The target was a fungal cytochrome b5 heme-binding domain-containing protein.

Target sequence: MEDRLLRQWNDWFPASAVDLSPSDLALYSGEDQTRPIYLGIDGEVFDVTSSKRMYGPGGAYHCFAGRDAARAFVTGCFETHLTHDLRGLSPTDLEGLAAWKTFFRTHQKYRRVGRVKNPTIHADIPIPKPCKPVVPVDVADTQKPLPVIQTQ

Starting minibinder: MERRIRRRFRVKIKRPGRTLLVEVVEYEDGSVELTVKNVSDPDEVEEVFMVLQQALRPVAPNLPSSLLYGPYKYVDRNGKVIDPGRRRRR

A model of the two together, with the target as the first chain:
């Protein structure tokens, strides 16, 4: 009950909707168990404490907790794209980012906390390089039909 | 008429003491279906999307994002279809 009322209050009067610095956001990685678990995606911060198994310490996706790793959500490069830097992403990649943002905004258990003040990415910083997949998955069992032609 | 399948992917997600069996079917009309077997918790759908984003990147980089809108078919260890839904019932 109290949590439900507090959530409604925050939605209407977002006193906690003040922009977080990246270092403030990092305090919500789940390492301090007295704090909720937050993540940022393209400047928006969400409370994902309900998914502690996944985002908390020891979870497979703990790397997303306490930071804005919008790039990794789109590229799948969970070790080298833990950044808000979206430079070089295609229009199709950005559509994927929009889908992820909608996923978090409409999730029944997540709450939008506010924003994170992402540092400016200066032009002299190299664009993150593409990565290879690191997850051991079996995608070889393509039954039928064969993939469509991918030509120019 | 039934939609024609363009591609089918099968992904295994290893968990402690359990392996999720994930199947993604992409149809010629661009629609996509996701089936996840051996699910113990319907809330695992988000984790499946995270794995698919990594696994399908080299062959179908935008396919996992299309899956975010549903529909999903989750099957428990007994082969019963369960509805994880985006809607959470109390």
């Amino acid at each position: 009950m109290e949590d439900r009322l507090l959530r409604q209050w925050n939605d209407w009067f977002p006193a906690s909707a003040v922009d977080l610095s990246p270092s403030d956001l990092a305090l919500y990685s789940g390492e301090d168990q007295t704090r909720p678990i937050y993540l940022g995606i393209d400047g928006e911060v969400f409370d994902v404490t309900s998914s502690k198994r996944m985002y908390g310490p020891g979870g497979a996706y703990h790397c997303f907790a306490g930071r804005d790793a919008a790039r990794a959500f789109v590229t799948g490069c969970f070790e080298t794209h833990l950044t808000h830097d979206l430079r070089g992403l295609s229009p199709t990649d950005l559509e994927g980012l929009a889908a992820w943002k909608t996923f978090f905004r409409t999730h029944q258990k997540y709450r939008r906390v506010g924003r994170v003040k992402n540092p400016t990415i200066h032009a002299d910083i190299p664009i993150p390089k593409p990565c290879k997949p690191v997850v051991p998955v079996d995608v070889a069992d393509t039954q039928k039909p064969l993939p469509v032609i991918q030509t120019q | 008429m039934e939609r024609r399948i363009r591609r089918r992917f099968r992904v295994k997600i290893k968990r402690p003491g359990r392996t999720l069996l994930v199947e993604v079917v992409e149809y010629e009309d661009g629609s996509v279906e996701l089936t996840v077997k051996n699910v113990s918790d319907p809330d695992e759908v988000e984790e499946v999307f995270m794995v698919l984003q990594q696994a399908l990147r080299p062959v179908a980089p935008n396919l996992p994002s299309s899956l975010l809108y549903g529909p999903y078919k989750y099957v428990d260890r007994n082969g019963k279809v369960i509805d994880p839904g985006r809607r959470r019932r109390r």

All structures and binding outcomes described here were computed, and none was measured in an experiment.

## Variant 1: Q53Y

Predicted affinity rose with Q53Y, and this variant became the working design. In the binder's first helix, Gln53 had hydrogen-bonded to the backbone of target Phe73 and Val74. Tyr53 instead lay against target Val74, Gly96 and Trp100, a largely nonpolar patch that probably suited an aromatic ring better than an amide. The binder also shifted, and its Asp41 gained a salt bridge to target Arg53.

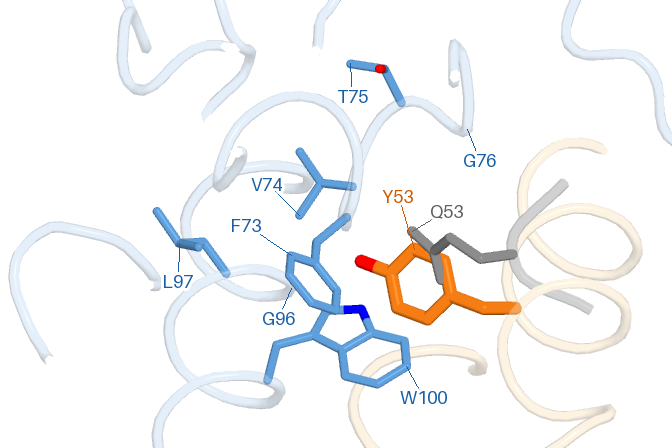
Q53Y, with the old side chain in gray, the new one in orange, and target residues including Phe73, Val74, Gly96 and Trp100 in blue. Only one of the repeated predictions is pictured each time, with dashes for its possible hydrogen bonds; only those that persist from model to model count as bonds in the text.

## Variant 2: F9D+L56E+R89L

F9D+L56E+R89L scored far below the working design and was dropped. Beforehand, binder Phe9, on the first strand, had rested on target Val139, while binder Arg89 grazed target Thr106. Leu56, in the binder's first helix, had no stable partner on the target. The variant could not be placed reliably, leaving no new contacts to compare. Replacing two hydrophobic residues with acids may have disturbed the binder's fold.

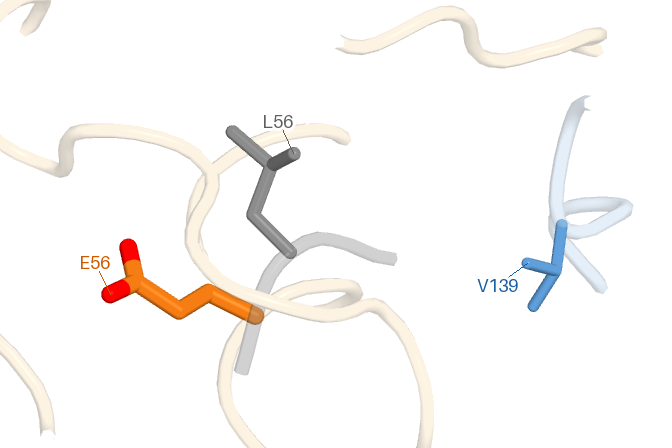
L56E, shown with target Val139.

## Variant 3: R8L+Q54S+A55T

R8L+Q54S+A55T left predicted affinity essentially level and was not kept. In the binder's first helix, Ser54 traded a hydrogen bond to the backbone of target Val74 for contact with target Pro133, and Thr55 lost alanine's contact with target Val137. Binder position 8 left target Thr142 and only brushed Pro147. Gains and losses elsewhere in the shifted complex may have balanced out.

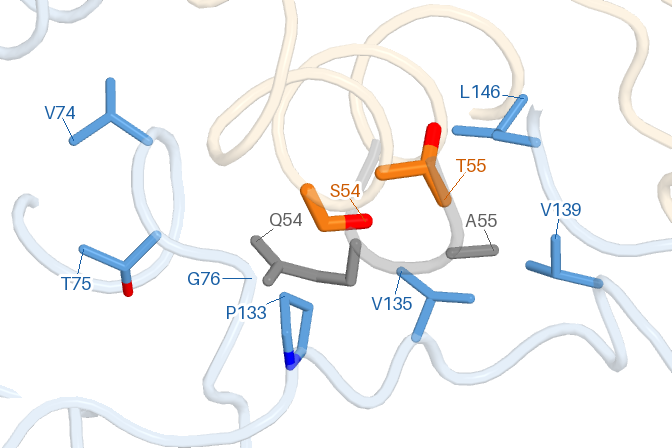
Q54S+A55T, with target residues including Val74, Gly76 and Pro133.

## Variant 4: P64S

P64S scored above the working design and was carried forward. Neither proline nor serine at this position in the binder's second helix made lasting contact with the target. Elsewhere, binder Arg57 gained contact with target Val74, and binder Pro61 with target Thr92. The benefit was presumably indirect, perhaps because removing proline's rigid ring let the neighboring backbone settle differently.

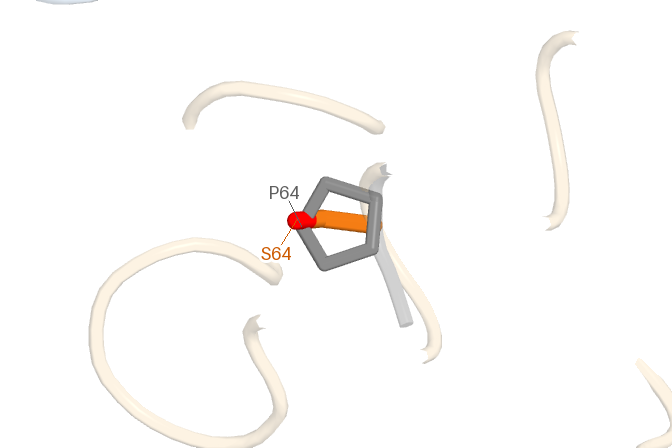
P64S, with no target residue near enough to be drawn.

## Variant 5: K14R+Y69L

With K14R+Y69L, predicted affinity rose, and both changes joined the working design. On the binder's first strand, Lys14 had made a backbone hydrogen bond with target Ile149 and touched Gln150, whereas Arg14 only skimmed target Asp138. In the binder's second helix, Leu69 kept tyrosine's contacts with target Ala99 and Thr102. These contacts did not explain the gain, and neither change was tested alone.

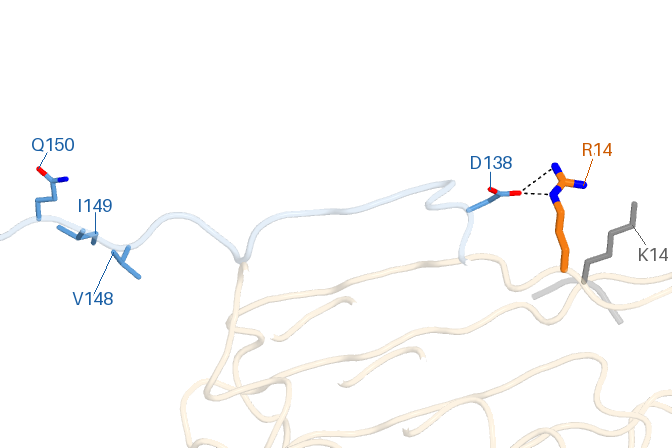
K14R, with target Asp138, Val148, Ile149 and Gln150.

## Variant 6: I5V+V51Q

I5V+V51Q scored below the working design and was set aside. Binder position 5, in a loop, had no regular target contact in either form. In the binder's first helix, Gln51 kept valine's glancing contacts with target Tyr61 and Val135 and added one with Pro136. Binder Asp41 lost its salt bridge to target Arg53, which may have contributed to the fall.

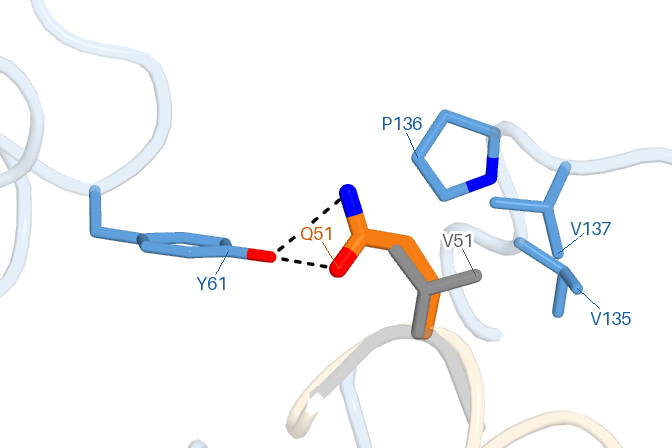
V51Q, with target Tyr61, Val135, Pro136 and Val137.

## Variant 7: E46M+V59R

Predicted affinity fell with E46M+V59R, so neither change was kept. Glu46, in the binder's first helix, had touched target Met54 and hydrogen-bonded to His107. Methionine reached instead among target Tyr61, Phe73, Trp100 and Phe104, while binder Met50 lost target Phe64. Binder Arg59 added a loop contact with target Val139. Methionine generally suits aromatic surroundings, but here it may have competed with Met50 for room.

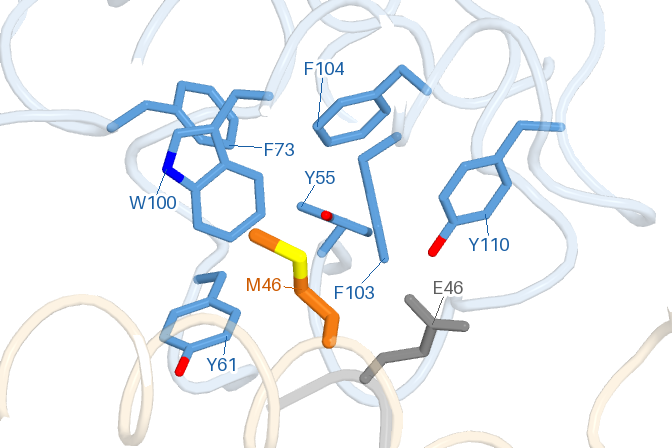
E46M, with target residues including Tyr61, Phe73, Trp100 and Phe104.

## Variant 8: Q54H

Q54H scored below the working design, which stayed as it was. Binder Gln54 had hydrogen-bonded to the backbone of target Phe73 and Val74. Histidine kept the bond to Phe73 and lay along target Val74, Thr75 and Gly76, but lost the bond to Val74. In this setting, the flexible amide apparently matched the target's backbone better than a rigid ring.

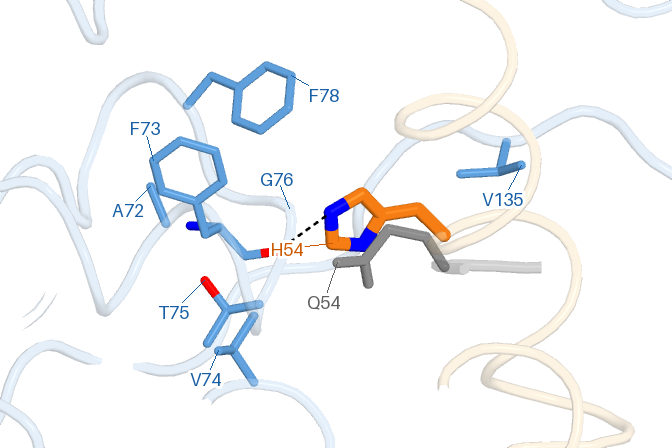
Q54H, with target residues including Phe73, Val74, Thr75 and Gly76.

## Variant 9: Y53I+Q54L

Y53I+Q54L brought a steep fall in predicted affinity and was discarded. Binder Ile53 still reached target Trp100 but lost Val74 and Gly96. Binder Leu54 stayed against target Gly76, with a side chain unable to make glutamine's hydrogen bonds. The binder moved, and its Arg57 lost a salt bridge to target Asp93. Losing ring packing and polar anchors together probably accounted for the size of the fall.

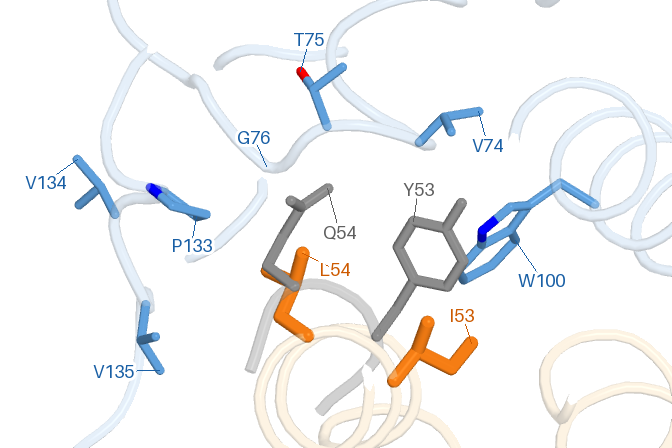
Y53I+Q54L, with target residues including Val74, Gly76 and Trp100.

## Variant 10: F9I+V11K

F9I+V11K scored below the working design and was not adopted. On the binder's first strand, Ile9 lost phenylalanine's faint contacts with target Asp141 and Thr142. Binder Lys11 formed a salt bridge to Asp141, where valine had only brushed target Val139. The new charge pair was not enough, possibly because lysine favors a strand less than valine does or because the phenylalanine ring mattered.

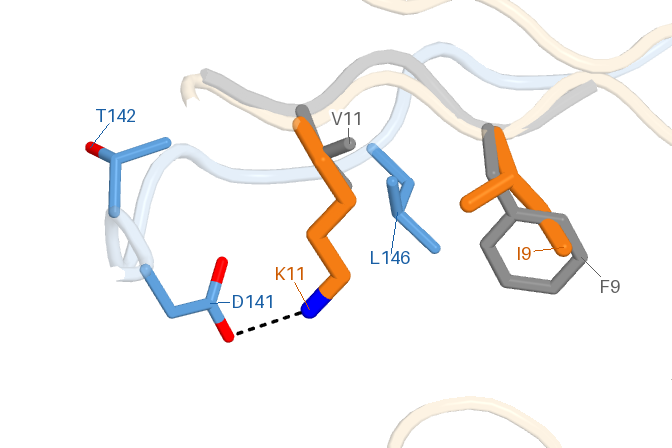
F9I+V11K, with the old binder laid onto the new pose beside target Asp141, Thr142 and Leu146.

## Variant 11: V51Q+L52V+P58E

Under V51Q+L52V+P58E, predicted affinity fell, and the changes were dropped. Binder Gln51 lightly touched target Tyr61 and Val135, as valine had, along with Pro136 and Val137. Binder positions 52, in the first helix, and 58, in the following loop, had no consistent target contact before or after. Binder Glu46 exchanged packing against target His107 for Phe103 and Tyr110. The contacts offered no clear cause.

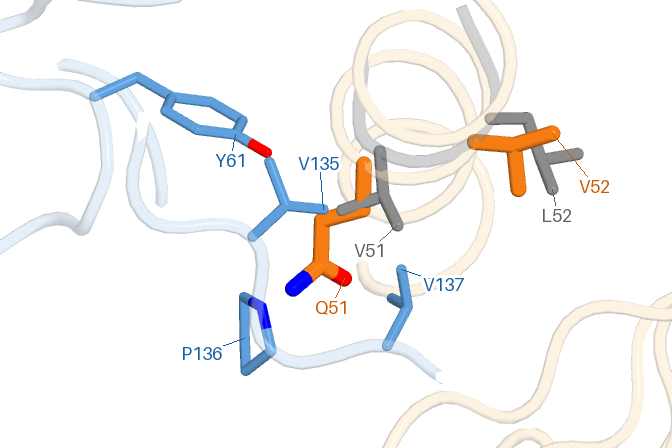
V51Q+L52V, with target Tyr61, Val135, Pro136 and Val137.

## Variant 12: I5V

I5V alone scored about level with the working design and was not retained. Neither side chain engaged the target from this binder loop, so losing a carbon seemed to matter little. This pointed to V51Q as the likelier cause of the fall in variant 6.

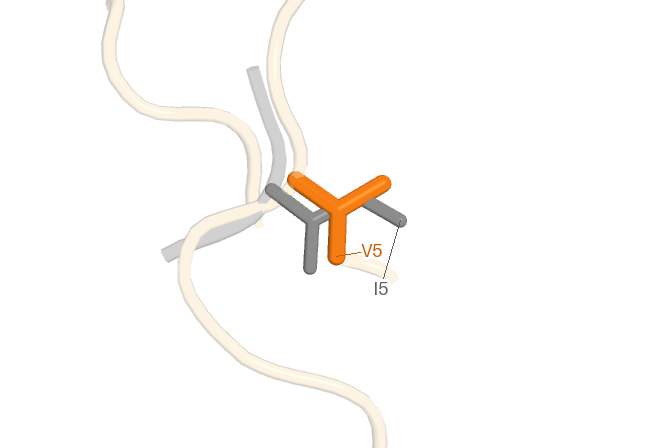
I5V, with no target residue within drawing range.

## Variant 13: V51Q

Predicted affinity fell with V51Q alone, and valine stayed. Binder Val51 had grazed target Tyr61 and Val135, whereas glutamine grazed only Tyr61. Binder Leu68 also lost target Phe103, although binder Glu46 gained a hydrogen bond to target Tyr110. Together with variants 6 and 11, this suggested that a compact nonpolar residue suited this edge of the interface better than a longer polar one.

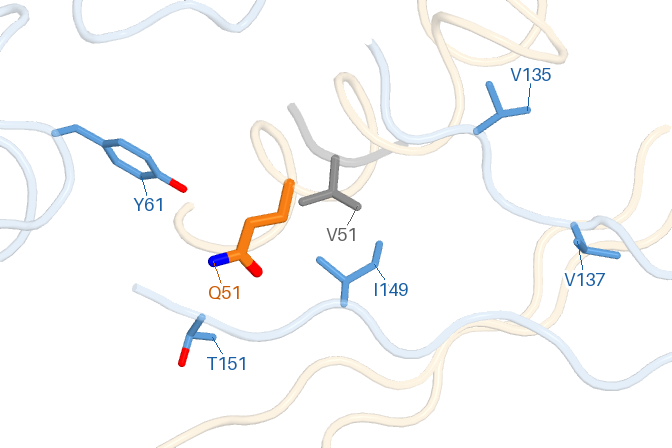
V51Q, with target residues including Tyr61, Val135 and Val137.

## Variant 14: E46V+Q54H+R89A

E46V+Q54H+R89A scored above the working design and replaced it. Binder Val46 gave up glutamate's hydrogen bond to target His107 and sat against target Met54 and Phe103, a plausible match for a small hydrophobic residue. Binder His54 again kept the backbone bond to target Phe73 and lost that to Val74. In the binder's tail, Ala89 brushed target Thr106, and Arg87 gained a hydrogen bond to the backbone of target His107. Binder Asp43 also bonded to target Ser51.

Because Q54H alone had lowered predicted affinity, the gain probably depended on one or both of its companions.

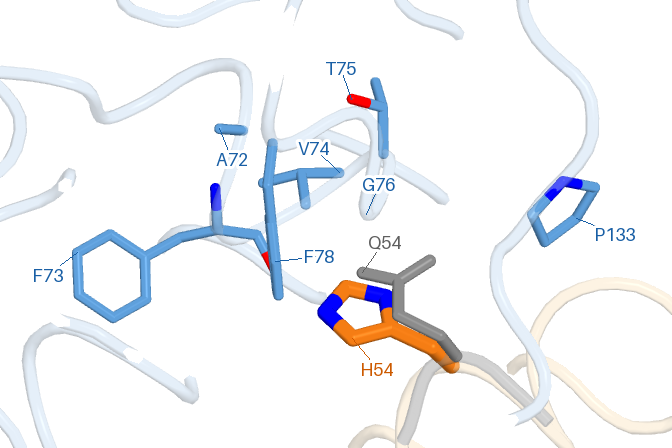
Q54H, with target residues including Phe73, Val74, Gly76 and Phe78.

## Variant 15: V46M+P58E

Predicted affinity fell with V46M+P58E, and the pair was rejected. Binder Met46 kept valine's contacts with target Met54 and Phe103 and added Trp100, while binder position 58 still lacked a target partner. The complex shifted, adding some packing but costing binder Arg87 its hydrogen bond to the backbone of target Gln108. As in variant 7, methionine's extra aromatic contact came without a net benefit, though a second change clouded both comparisons.

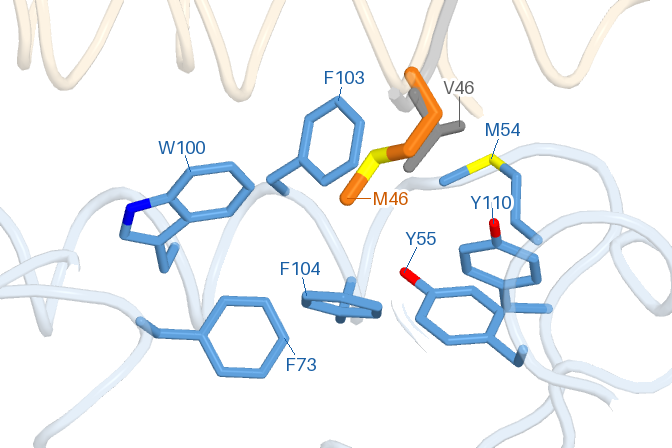
V46M, with target residues including Met54, Trp100 and Phe103.

## Variant 16: I5V+V25L+P58E

I5V+V25L+P58E scored far below the working design and went no further. None of these binder positions held a target contact before or after, yet the binder's tail lost hydrogen bonds from Pro84 to target Gln108 and from Arg87 to target His107 and Gln108. The effect was presumably indirect. With I5V neutral earlier, the larger leucine on the second strand or the loss of the loop proline seemed the likelier cause.

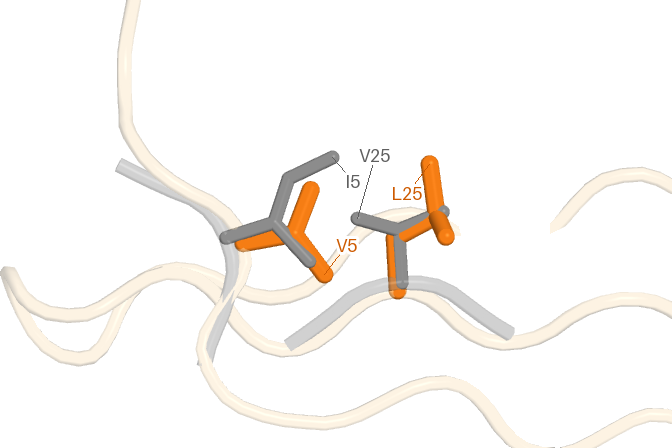
I5V+V25L, with the old binder laid onto the new pose and no target residue close enough to draw.

## Variant 17: E2P+F9L

With E2P+F9L, predicted affinity fell, leaving the working design unchanged. Binder position 2, in the opening loop, did not engage the target in either form. Binder Phe9 had rested on target Leu146, whereas Leu9 met target Val139, and binder Arg87 lost its bond to the backbone of target Gln108. Leucine may have been an incomplete substitute for the ring, but the proline could also have contributed.

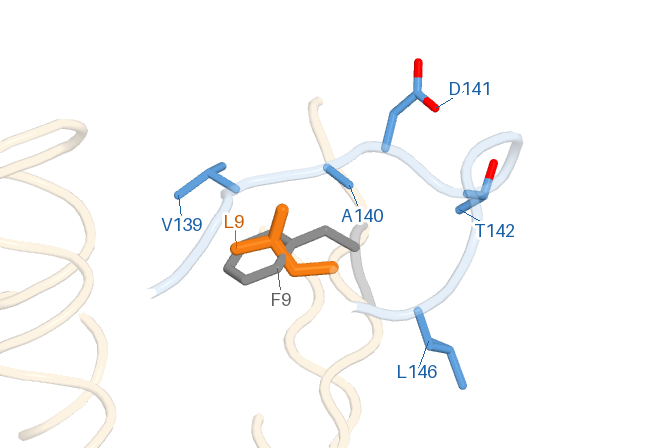
F9L, with target residues including Val139 and Leu146.

## Variant 18: F9E+A89G

F9E+A89G scored far below the working design and was not kept. Binder Glu9 lost phenylalanine's contact with target Leu146 and only skimmed Pro145, while binder Gly89 lost alanine's light touch on target Thr106. The binder shifted, and its Arg87 lost the bonds to the backbone of target His107 and Gln108. An acid at a hydrophobic position and a more flexible tail were both plausible causes.

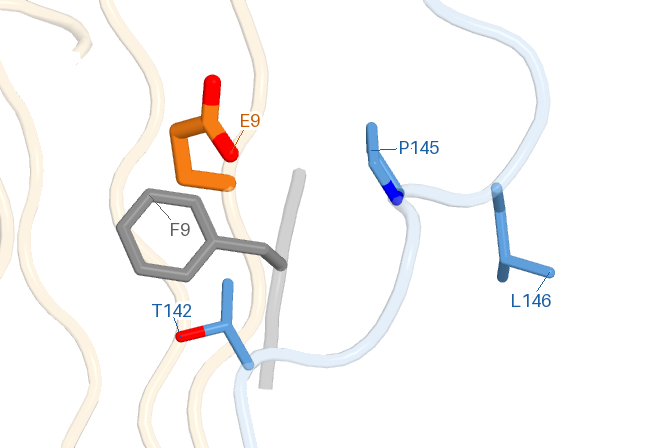
F9E, with target Thr142, Pro145 and Leu146.

## The final design

Variant 14 was the best overall, carrying K14R+E46V+Q53Y+Q54H+P64S+Y69L+R89A. It scored far above the starting design, and its interface was predicted with confidence.

Final sequence: MERRIRRRFRVKIRRPGRTLLVEVVEYEDGSVELTVKNVSDPDEVVEVFMVLYHALRPVAPNLSSSLLLGPYKYVDRNGKVIDPGRRRAR

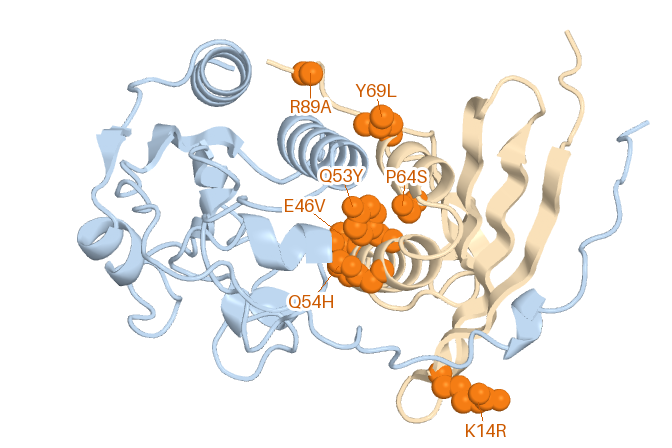
The final complex, with the target in pale blue, the binder in pale orange and side chains that differ from the start as orange spheres.

The predictions favored a first helix with a nonpolar face toward the target's aromatic residues. This meant a compact Val46 against target Met54 and Phe103, and an aromatic Tyr53 against target Val74, Gly96 and Trp100. Between them, binder Phe49 met target Phe103, and binder Met50 met target Tyr61, Phe73 and Trp100. Leu68 and Leu69 in the binder's second helix extended the packing around target Ala99.

The favored design bordered this face with polar contacts. Binder Asp41 and Glu47 paired with target Arg53, and binder Arg57 with target Asp93. A hydrogen-bonding side chain at binder position 54 reached the backbone of target Phe73, and binder Arg87 held the backbone around target His107 and Gln108.

The predictions disfavored glutamine at binder position 51 and aliphatic residues at 53 and 54 together. Variants that replaced binder Phe9, especially with an acid, or introduced Met46 or Glu58 also scored lower, although those changes were only tested in combination with others.